# A nanobody against a nudix hydrolase

The starting design is a nanobody (VHH) that lies mainly against loops of its target, a MutT/nudix family DNA hydrolase from Pseudonocardiaceae. All structures and binding effects here come from computation, not measurement.

Target sequence: MDYIDTADAVLFAYDYQRTLRVLTILRRWDPFQGRKALPGGHVDPGEDTRAAAARELAEETSVILPATQLSQVDVYAAPGRDPRGPYRTFAYTALLPTMPRPIAADDAAAAEWTPVPLIRAELHSMAFDHRTIVLDAAATLGLIRAV

Starting nanobody: QVQLQESGGGLVQAGGSLRLSCAASGNTSGIVAMGWYRQAPGKERELVASIIGYKTTKYADSVKGRFTISRDNAKNTVYLQMNSLKPEDTAVYYCAAVVVTPDFPVTTVDDGFNYWGQGTQVTVSS

Computed backbone of the complex, before any changes:
């Protein structure tokens, strides 16, 4: 099966009260308009997927970090995960030492640091399979227990 | 390691147009964003326009609708199309880039510009 490749960035940081947060955007367009999502987008022809995650992060949130500081989480290719077609995403993660203030841009209507406990409790609905990706990434980094 | 070379400045009458170019050379693989700043005599340097990656643009309020930034990936070149020029646009225009290395601190684009061209003069006469 031919996939449409995307890359997503899962950035964590602790807030002042030591609550774990993940950087999210609000989607401007369908599908999932108005839902929280991870920063990300299409991998360009010939582009490394980790580099794509860093590029899309910068384009959508103005947050910059070297792609070499991103660790791979997994590849997510479940049928139907994206209603637009046979999309797979390459997810990359990092725990940041500080919480930079994002500036939403491009296809993002807003950008913010969302409390991971609210995502875990399903009090914030995320687009696509992004809740699973967030929880997997946090577990991979040892920030929560794997379920 | 990155060199930025501006071109396209000059003298133009009010209402006219100019197109600035900035070619990046050297180790350009780390360029995440490029932009244009300007500095008029007696004023502080200000952001005019920036482009993150290939398509996410930002403009100063004073130039919105008149100026357009674009980037040519193949040539690592950024352009500033300046239309409907006013005497107030008279300044030295500087190309700038955010170049990310492995030890680059986590930051935002506006605080990350670390390479600069030498500037090109734009003069708009009435």
């Amino acid at each position: 099966m031919d996939y449409i490749d995307t890359a997503d960035a899962v950035l964590f940081a602790y807030d002042y009260q030591r609550t774990l947060r993940v950087l999210t955007i609000l989607r401007r367009w369908d599908p999932f308009q108005g839902r929280k999502a991870l920063p990300g987008g299409h991998v360009d022809p010939g582009e490394d997927t980790r580099a794509a995650a860093a590029r899309e992060l910068a384009e959508e949130t103005s947050v910059i970090l070297p792609a070499t500081q991103l660790s791979q989480v997994d590849v997510y290719a479940a049928p139907g995960r994206d209603p637009r077609g046979p999309y797979r995403t390459f997810a990359y993660t990092a725990l940041l030492p500080t919480m930079p203030r994002p500036i939403a841009a491009d296809d993002a209507a807003a950008a913010e640091w969302t409390p991971v406990p609210l995502i875990r409790a399903e009090l914030h609905s995320m687009a696509f399979d992004h809740r699973t990706i967030v929880l997997d990434a946090a577990a991979t980094l040892g920030l929560i227990r794997a379920v | 390691q990155v060199q930025l070379q501006e071109s396209g400045g000059g003298l133009v009458q009010a209402g006219g147009s100019l197109r600035l170019s900035c070619a990046a050379s050297g180790n350009t693989s780390g360029i995440v964003a490029m932009g244009w700043y300007r500095q008029a005599p007696g004023k502080e340097r200000e952001l005019v326009a920036s482009i993150i990656g290939y398509k996410t643009t930002k403009y100063a309020d004073s130039v919105k609708g008149r100026f357009t930034i674009s980037r040519d990936n193949a040539k690592n070149t950024v352009y500033l199309q300046m239309n409907s020029l006013k005497p107030e646009d008279t300044a030295v225009y500087y190309c700038a880039a955010v170049v990310v290395t492995p030890d680059f601190p986590v930051t935002t684009v506006d605080d990350g510009f670390n390479y600069w061209g030498q500037g090109t003069q734009v003069t708009v006469s009435s």

Numbering runs sequentially along each chain, without an antibody scheme. In CDR3, the binder's T107 and V109 form backbone-to-backbone hydrogen bonds with target I64 and S62. Binder V100, F104 and V106 cover a nonpolar patch of target I64, P66 and L96, and V32 of CDR1 also meets I64.

In CDR2, binder I52 rests against target A58, E59 and S62, and binder Y54 against target R55. Binder K55 forms a salt bridge with target D106, and binder T56 hydrogen-bonds to the backbone of target E59.

Each variant is compared with the baseline, the best design so far, and every substitution is in the binder.

## The CDR2 loop

If Y54->L goes into CDR2, is the complex more or less stable? Less stable, by prediction. The tyrosine lies against target R55, whereas the leucine variant cannot be placed reliably on the target. Losing the ring's contact may matter, but there is no dependable structure to check.

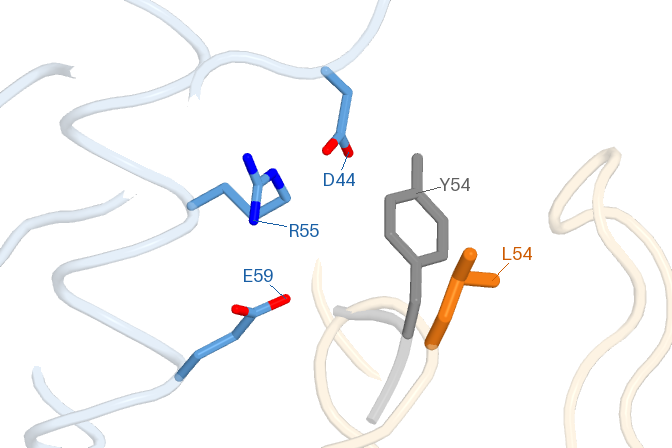
Y54->L laid onto the earlier pose near target D44, R55 and E59, with the old side chain gray, the new one orange and target residues blue. The close-ups each come from a single predicted structure, whose polar contacts are dashed; a bond that most other predictions lack is treated as absent in the text.

Should we worry that K58->R, also in CDR2, might wreck binding? No, it is predicted to enhance it. The lysine has no lasting target contact, while the longer arginine just reaches target I103. Binder V98 also gains contact with target I64, and binder Y54 leaves target R55. These small shifts do not clearly explain the gain. R58 joins the baseline.

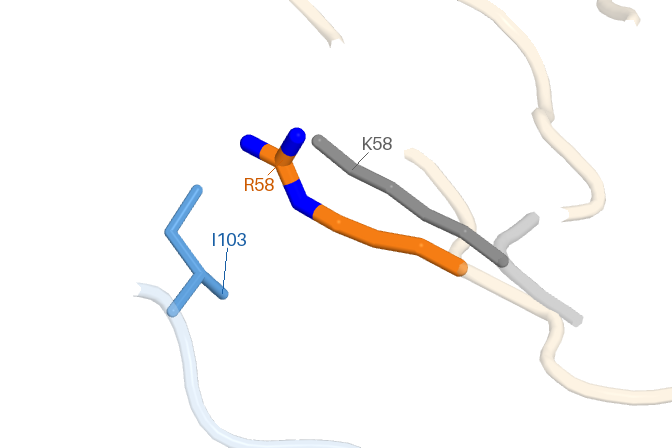
K58->R beside target I103.

Would swapping the baseline for the Y54->R variant improve our hit? Yes, the predicted improvement is large. The tyrosine now only grazes target E59. Arginine lies against target D44 and forms a salt bridge with it, while its backbone hydrogen-bonds to E59. A positive side chain plausibly suits these acidic neighbors, and R54 is carried forward.

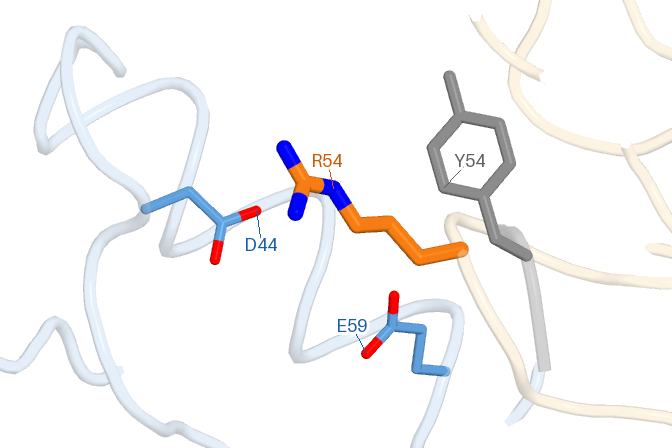
Y54->R with target D44 and E59.

## CDR3 and a position in CDR1

Could V109->F in CDR3 boost affinity? No, it is predicted to reduce it sharply. Valine pairs its backbone with target S62 and fits against S62 and I64. With phenylalanine, no trustworthy binding arrangement emerges, perhaps because the ring is too bulky for the backbones to stay close.

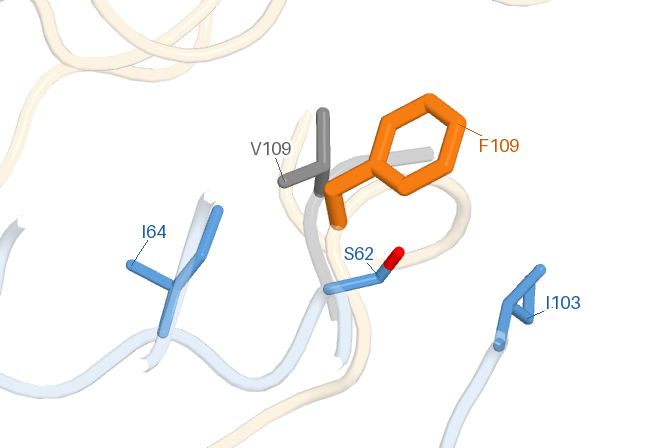
V109->F near target S62, I64 and I103.

With T101->K and V106->Y together in CDR3, is the complex more or less stable? It is computed to be less stable. Position 101 only skims target P66 with either side chain. Where V106 meets target L96, tyrosine spreads across L65, L96, P97, T98 and P100 and hydrogen-bonds to T98. Binder V32 also regains contact with target I64. The added contacts do not explain the loss, and neither substitution can be blamed alone.

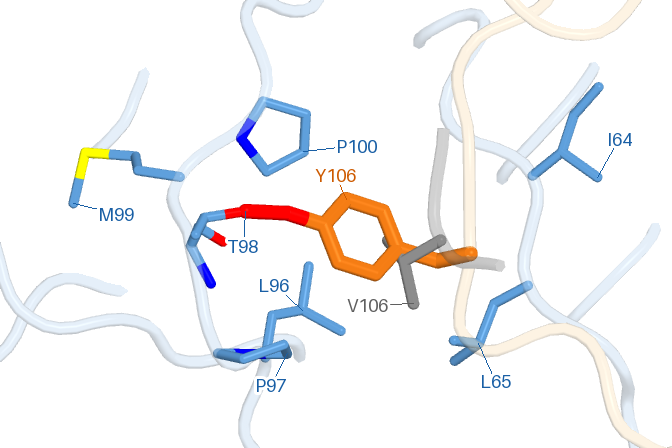
V106->Y among target I64, L65, L96, P97, T98, M99 and P100.

Is T28->I in CDR1 a threat to binding? No, it seems to leave predicted binding alone. Neither threonine nor isoleucine keeps a contact with the target, which probably explains the indifference. The baseline keeps T28.

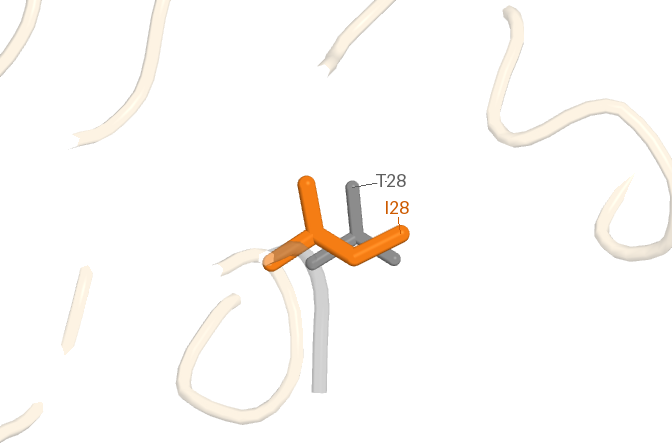
T28->I, with no target residue close enough to be drawn.

## CDR2 and the paired stretch of CDR3

Would a variant with R58->H in CDR2 and T108->N in CDR3 improve on the baseline? No, it is a large predicted setback. In the baseline, R58 rests against target I103, and T108 brushes target S62, I64, P100 and R101. The variant has no dependable placement, so the two effects cannot be separated.

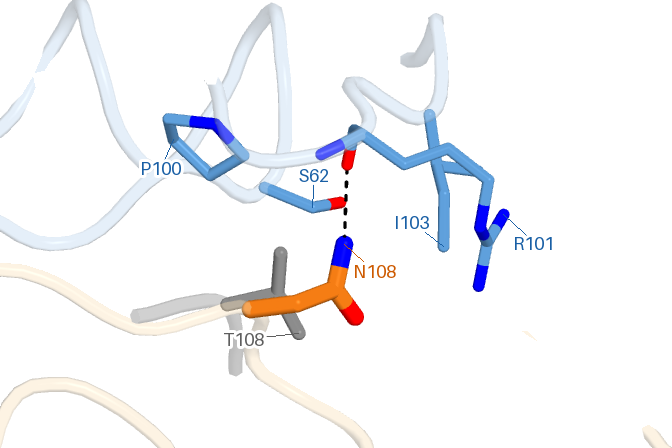
T108->N near target S62, P100, R101 and I103.

Could R58->H paired with T107->L in CDR3 strengthen binding? No, predicted binding falls steeply. The baseline has R58 against target I103 and the T107 backbone bonded to target I64, but this variant's position is again uncertain. Sharing H58 with the previous variant makes histidine a suspect, although it is never tried alone.

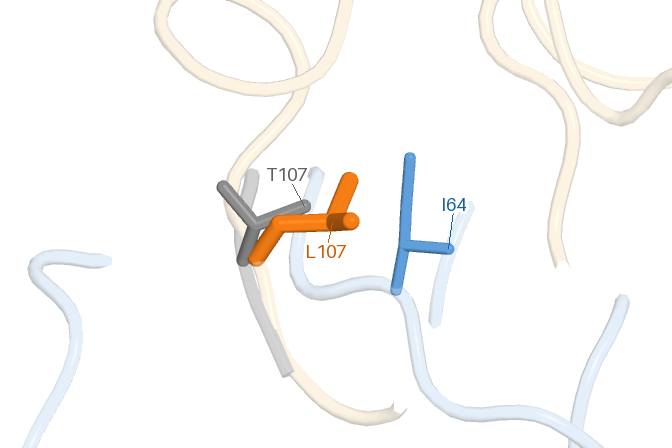
T107->L beside target I64.

If T56->I goes into CDR2, does the complex gain or lose stability? It is predicted to lose a great deal. Threonine sits against target E59. Isoleucine keeps that contact and reaches target D106, while binder V32 picks up target I64. The likely cost is a larger, wholly nonpolar group beside acidic side chains that prefer water or polar partners.

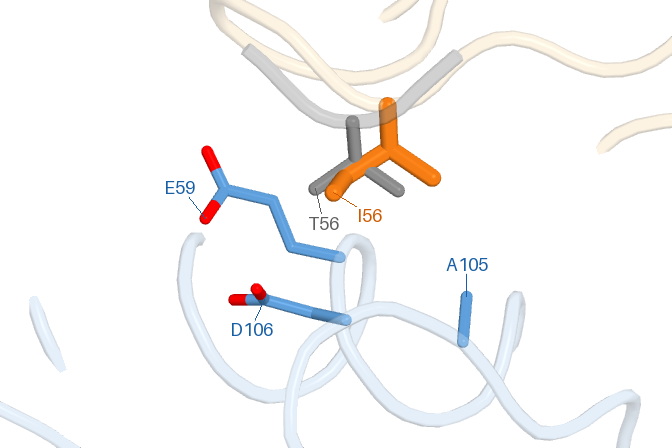
T56->I with target E59, A105 and D106.

Should T108->Y in CDR3 worry us? Yes, binding is predicted to worsen. Threonine lightly touches target S62, I64, P100 and R101, while tyrosine settles against S62. Binder V106 gains target L65, but binder R58 loses target I103, suggesting that the ring disturbs its surroundings.

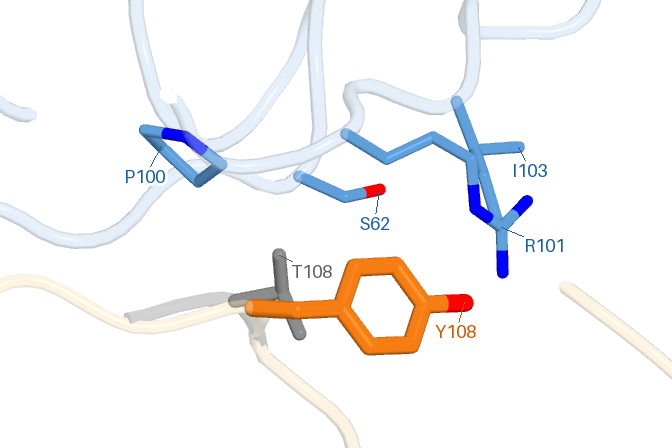
T108->Y near target S62, P100, R101 and I103.

Would the T108->P variant make a better hit? No, it is a predicted setback. Proline trades threonine's light contacts for a firmer one with target P100. Binder V32 gains target I64, binder V106 gains target L65, and binder I52 shifts from target E59 to S62. Proline's rigidity may be awkward between two residues whose backbones pair with the target.

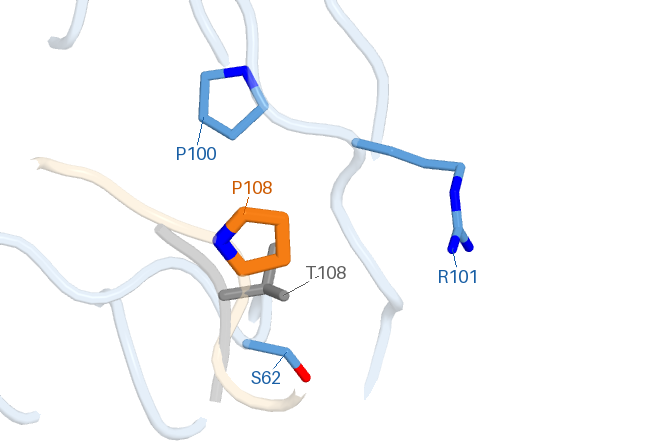
T108->P near target S62, P100 and R101.

## The CDR3 loop and CDR2's acidic neighbors

Could V106->P and T108->N together in CDR3 boost affinity? Yes, they are predicted to boost it. Proline keeps valine's contact with target L96 and adds L65. Asparagine replaces threonine's glancing contacts with a hydrogen bond to the backbone of target R101, and binder V32 meets target I64. A compact nonpolar ring and a polar amide plausibly suit these two sites, though neither earns the credit alone. Both enter the baseline.

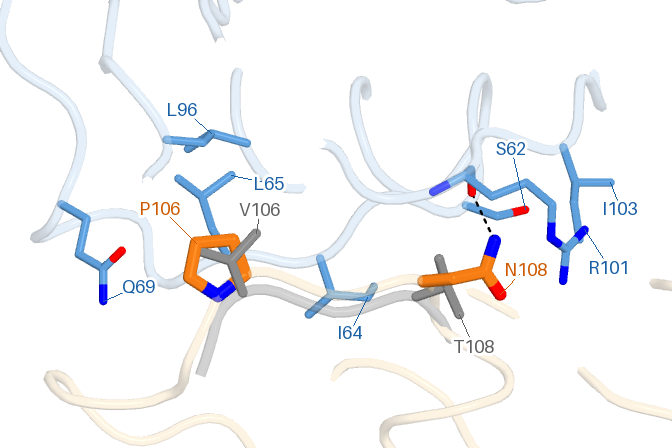
V106->P and T108->N among target S62, I64, L65, Q69, L96, R101 and I103.

With P102->D in CDR3, is the complex more or less stable? About equally stable, by prediction. The backbone hydrogen bond to target Q69 survives, and aspartate also touches and hydrogen-bonds to target T68. Binder R54 gains a salt bridge with target E47. These polar gains may only repay the cost of displacing water and losing proline's stiffness. P102 stays.

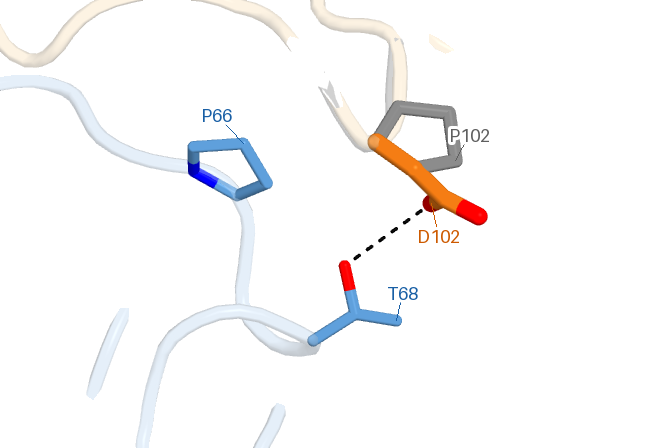
P102->D near target P66 and T68.

Might R54->L in CDR2, together with V100->T in CDR3, wreck binding? No, predicted binding stays about level. Leucine makes no lasting contact, so the salt bridge with target D44 and the backbone bond to target E59 go, as does an unfavorable closeness to positively charged target R55. Threonine only skims target I64 and P66, where valine rests firmly on P66.

Relief of that repulsion may offset some of the loss, though the paired substitutions leave this uncertain. The salt bridge appears dispensable in this setting, but the baseline keeps R54 and V100.

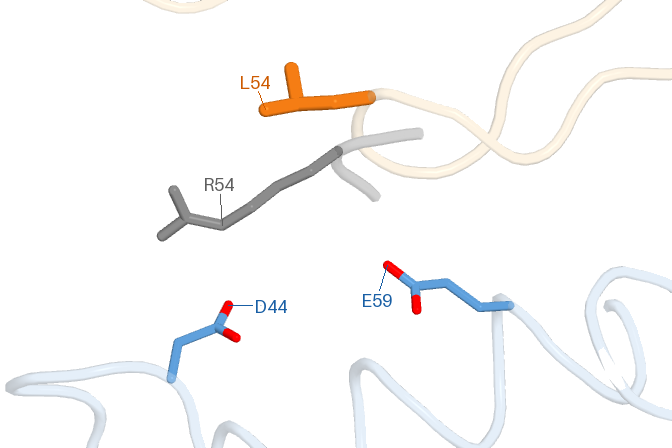
R54->L near target D44 and E59.

Would swapping in G53->S in CDR2 and T107->F in CDR3 improve our hit? No, the predicted setback is large. Glycine hardly reaches target E59, whereas serine touches and hydrogen-bonds to it. Phenylalanine keeps threonine's backbone pairing with target I64 and adds its own contact there. Binder P102 gains target T68, and binder P106 gains target P97.

However, binder R54 loses its backbone bond to target E59, binder V100 leaves target P66, and binder F104 leaves target I64. The added bulk may displace established contacts, but either substitution could be responsible.

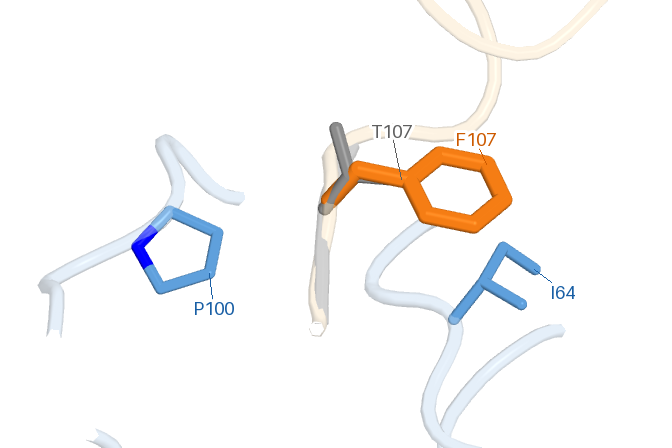
T107->F near target I64 and P100.

## The whole interface

The best design carries Y54->R, K58->R, V106->P and T108->N. It is predicted to bind far better than the start, with moderate confidence in the modelled interface.

Final nanobody: QVQLQESGGGLVQAGGSLRLSCAASGNTSGIVAMGWYRQAPGKERELVASIIGRKTTRYADSVKGRFTISRDNAKNTVYLQMNSLKPEDTAVYYCAAVVVTPDFPPTNVDDGFNYWGQGTQVTVSS

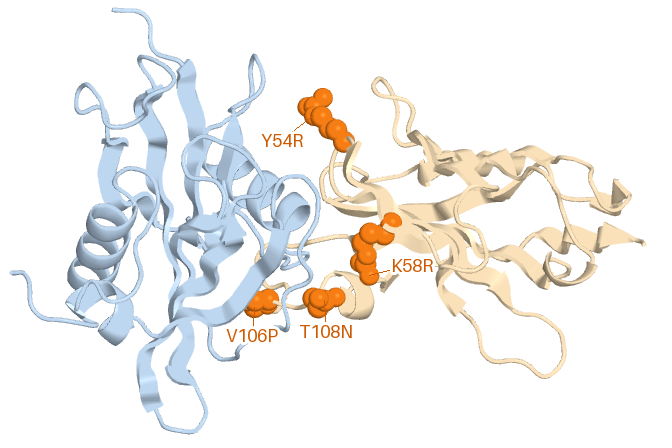
The final complex, with the target pale blue, the binder pale orange and side chains that differ from the start as orange spheres.

The predictions favor a CDR3 whose backbone pairs with target S62 and I64, through modestly sized V109 and T107. Around that stretch, nonpolar binder residues V32, V100, F104 and P106 cover target I64, L65, P66 and L96. Binder N108, favored together with P106, offers an amide to the backbone of target R101, while the backbones of binder P102 and F104 bond to target Q69.

In CDR2, the predictions favor a small polar residue at 56 beside target E59, and arginine at 58, although its contact with target I103 does not persist in the final model. Arginine at 54, facing target D44, does better than tyrosine, yet leucine combined with T100 does about as well in the final setting.

The substitutions to avoid, on these predictions, are an aromatic ring at 108 or 109, proline at 108 and isoleucine at 56. Histidine at 58 and bulky residues at 106 or 107 are suspect, but appear only in combinations. Extra contacts alone are a poor guide, since several variants gain them and are still predicted to bind worse.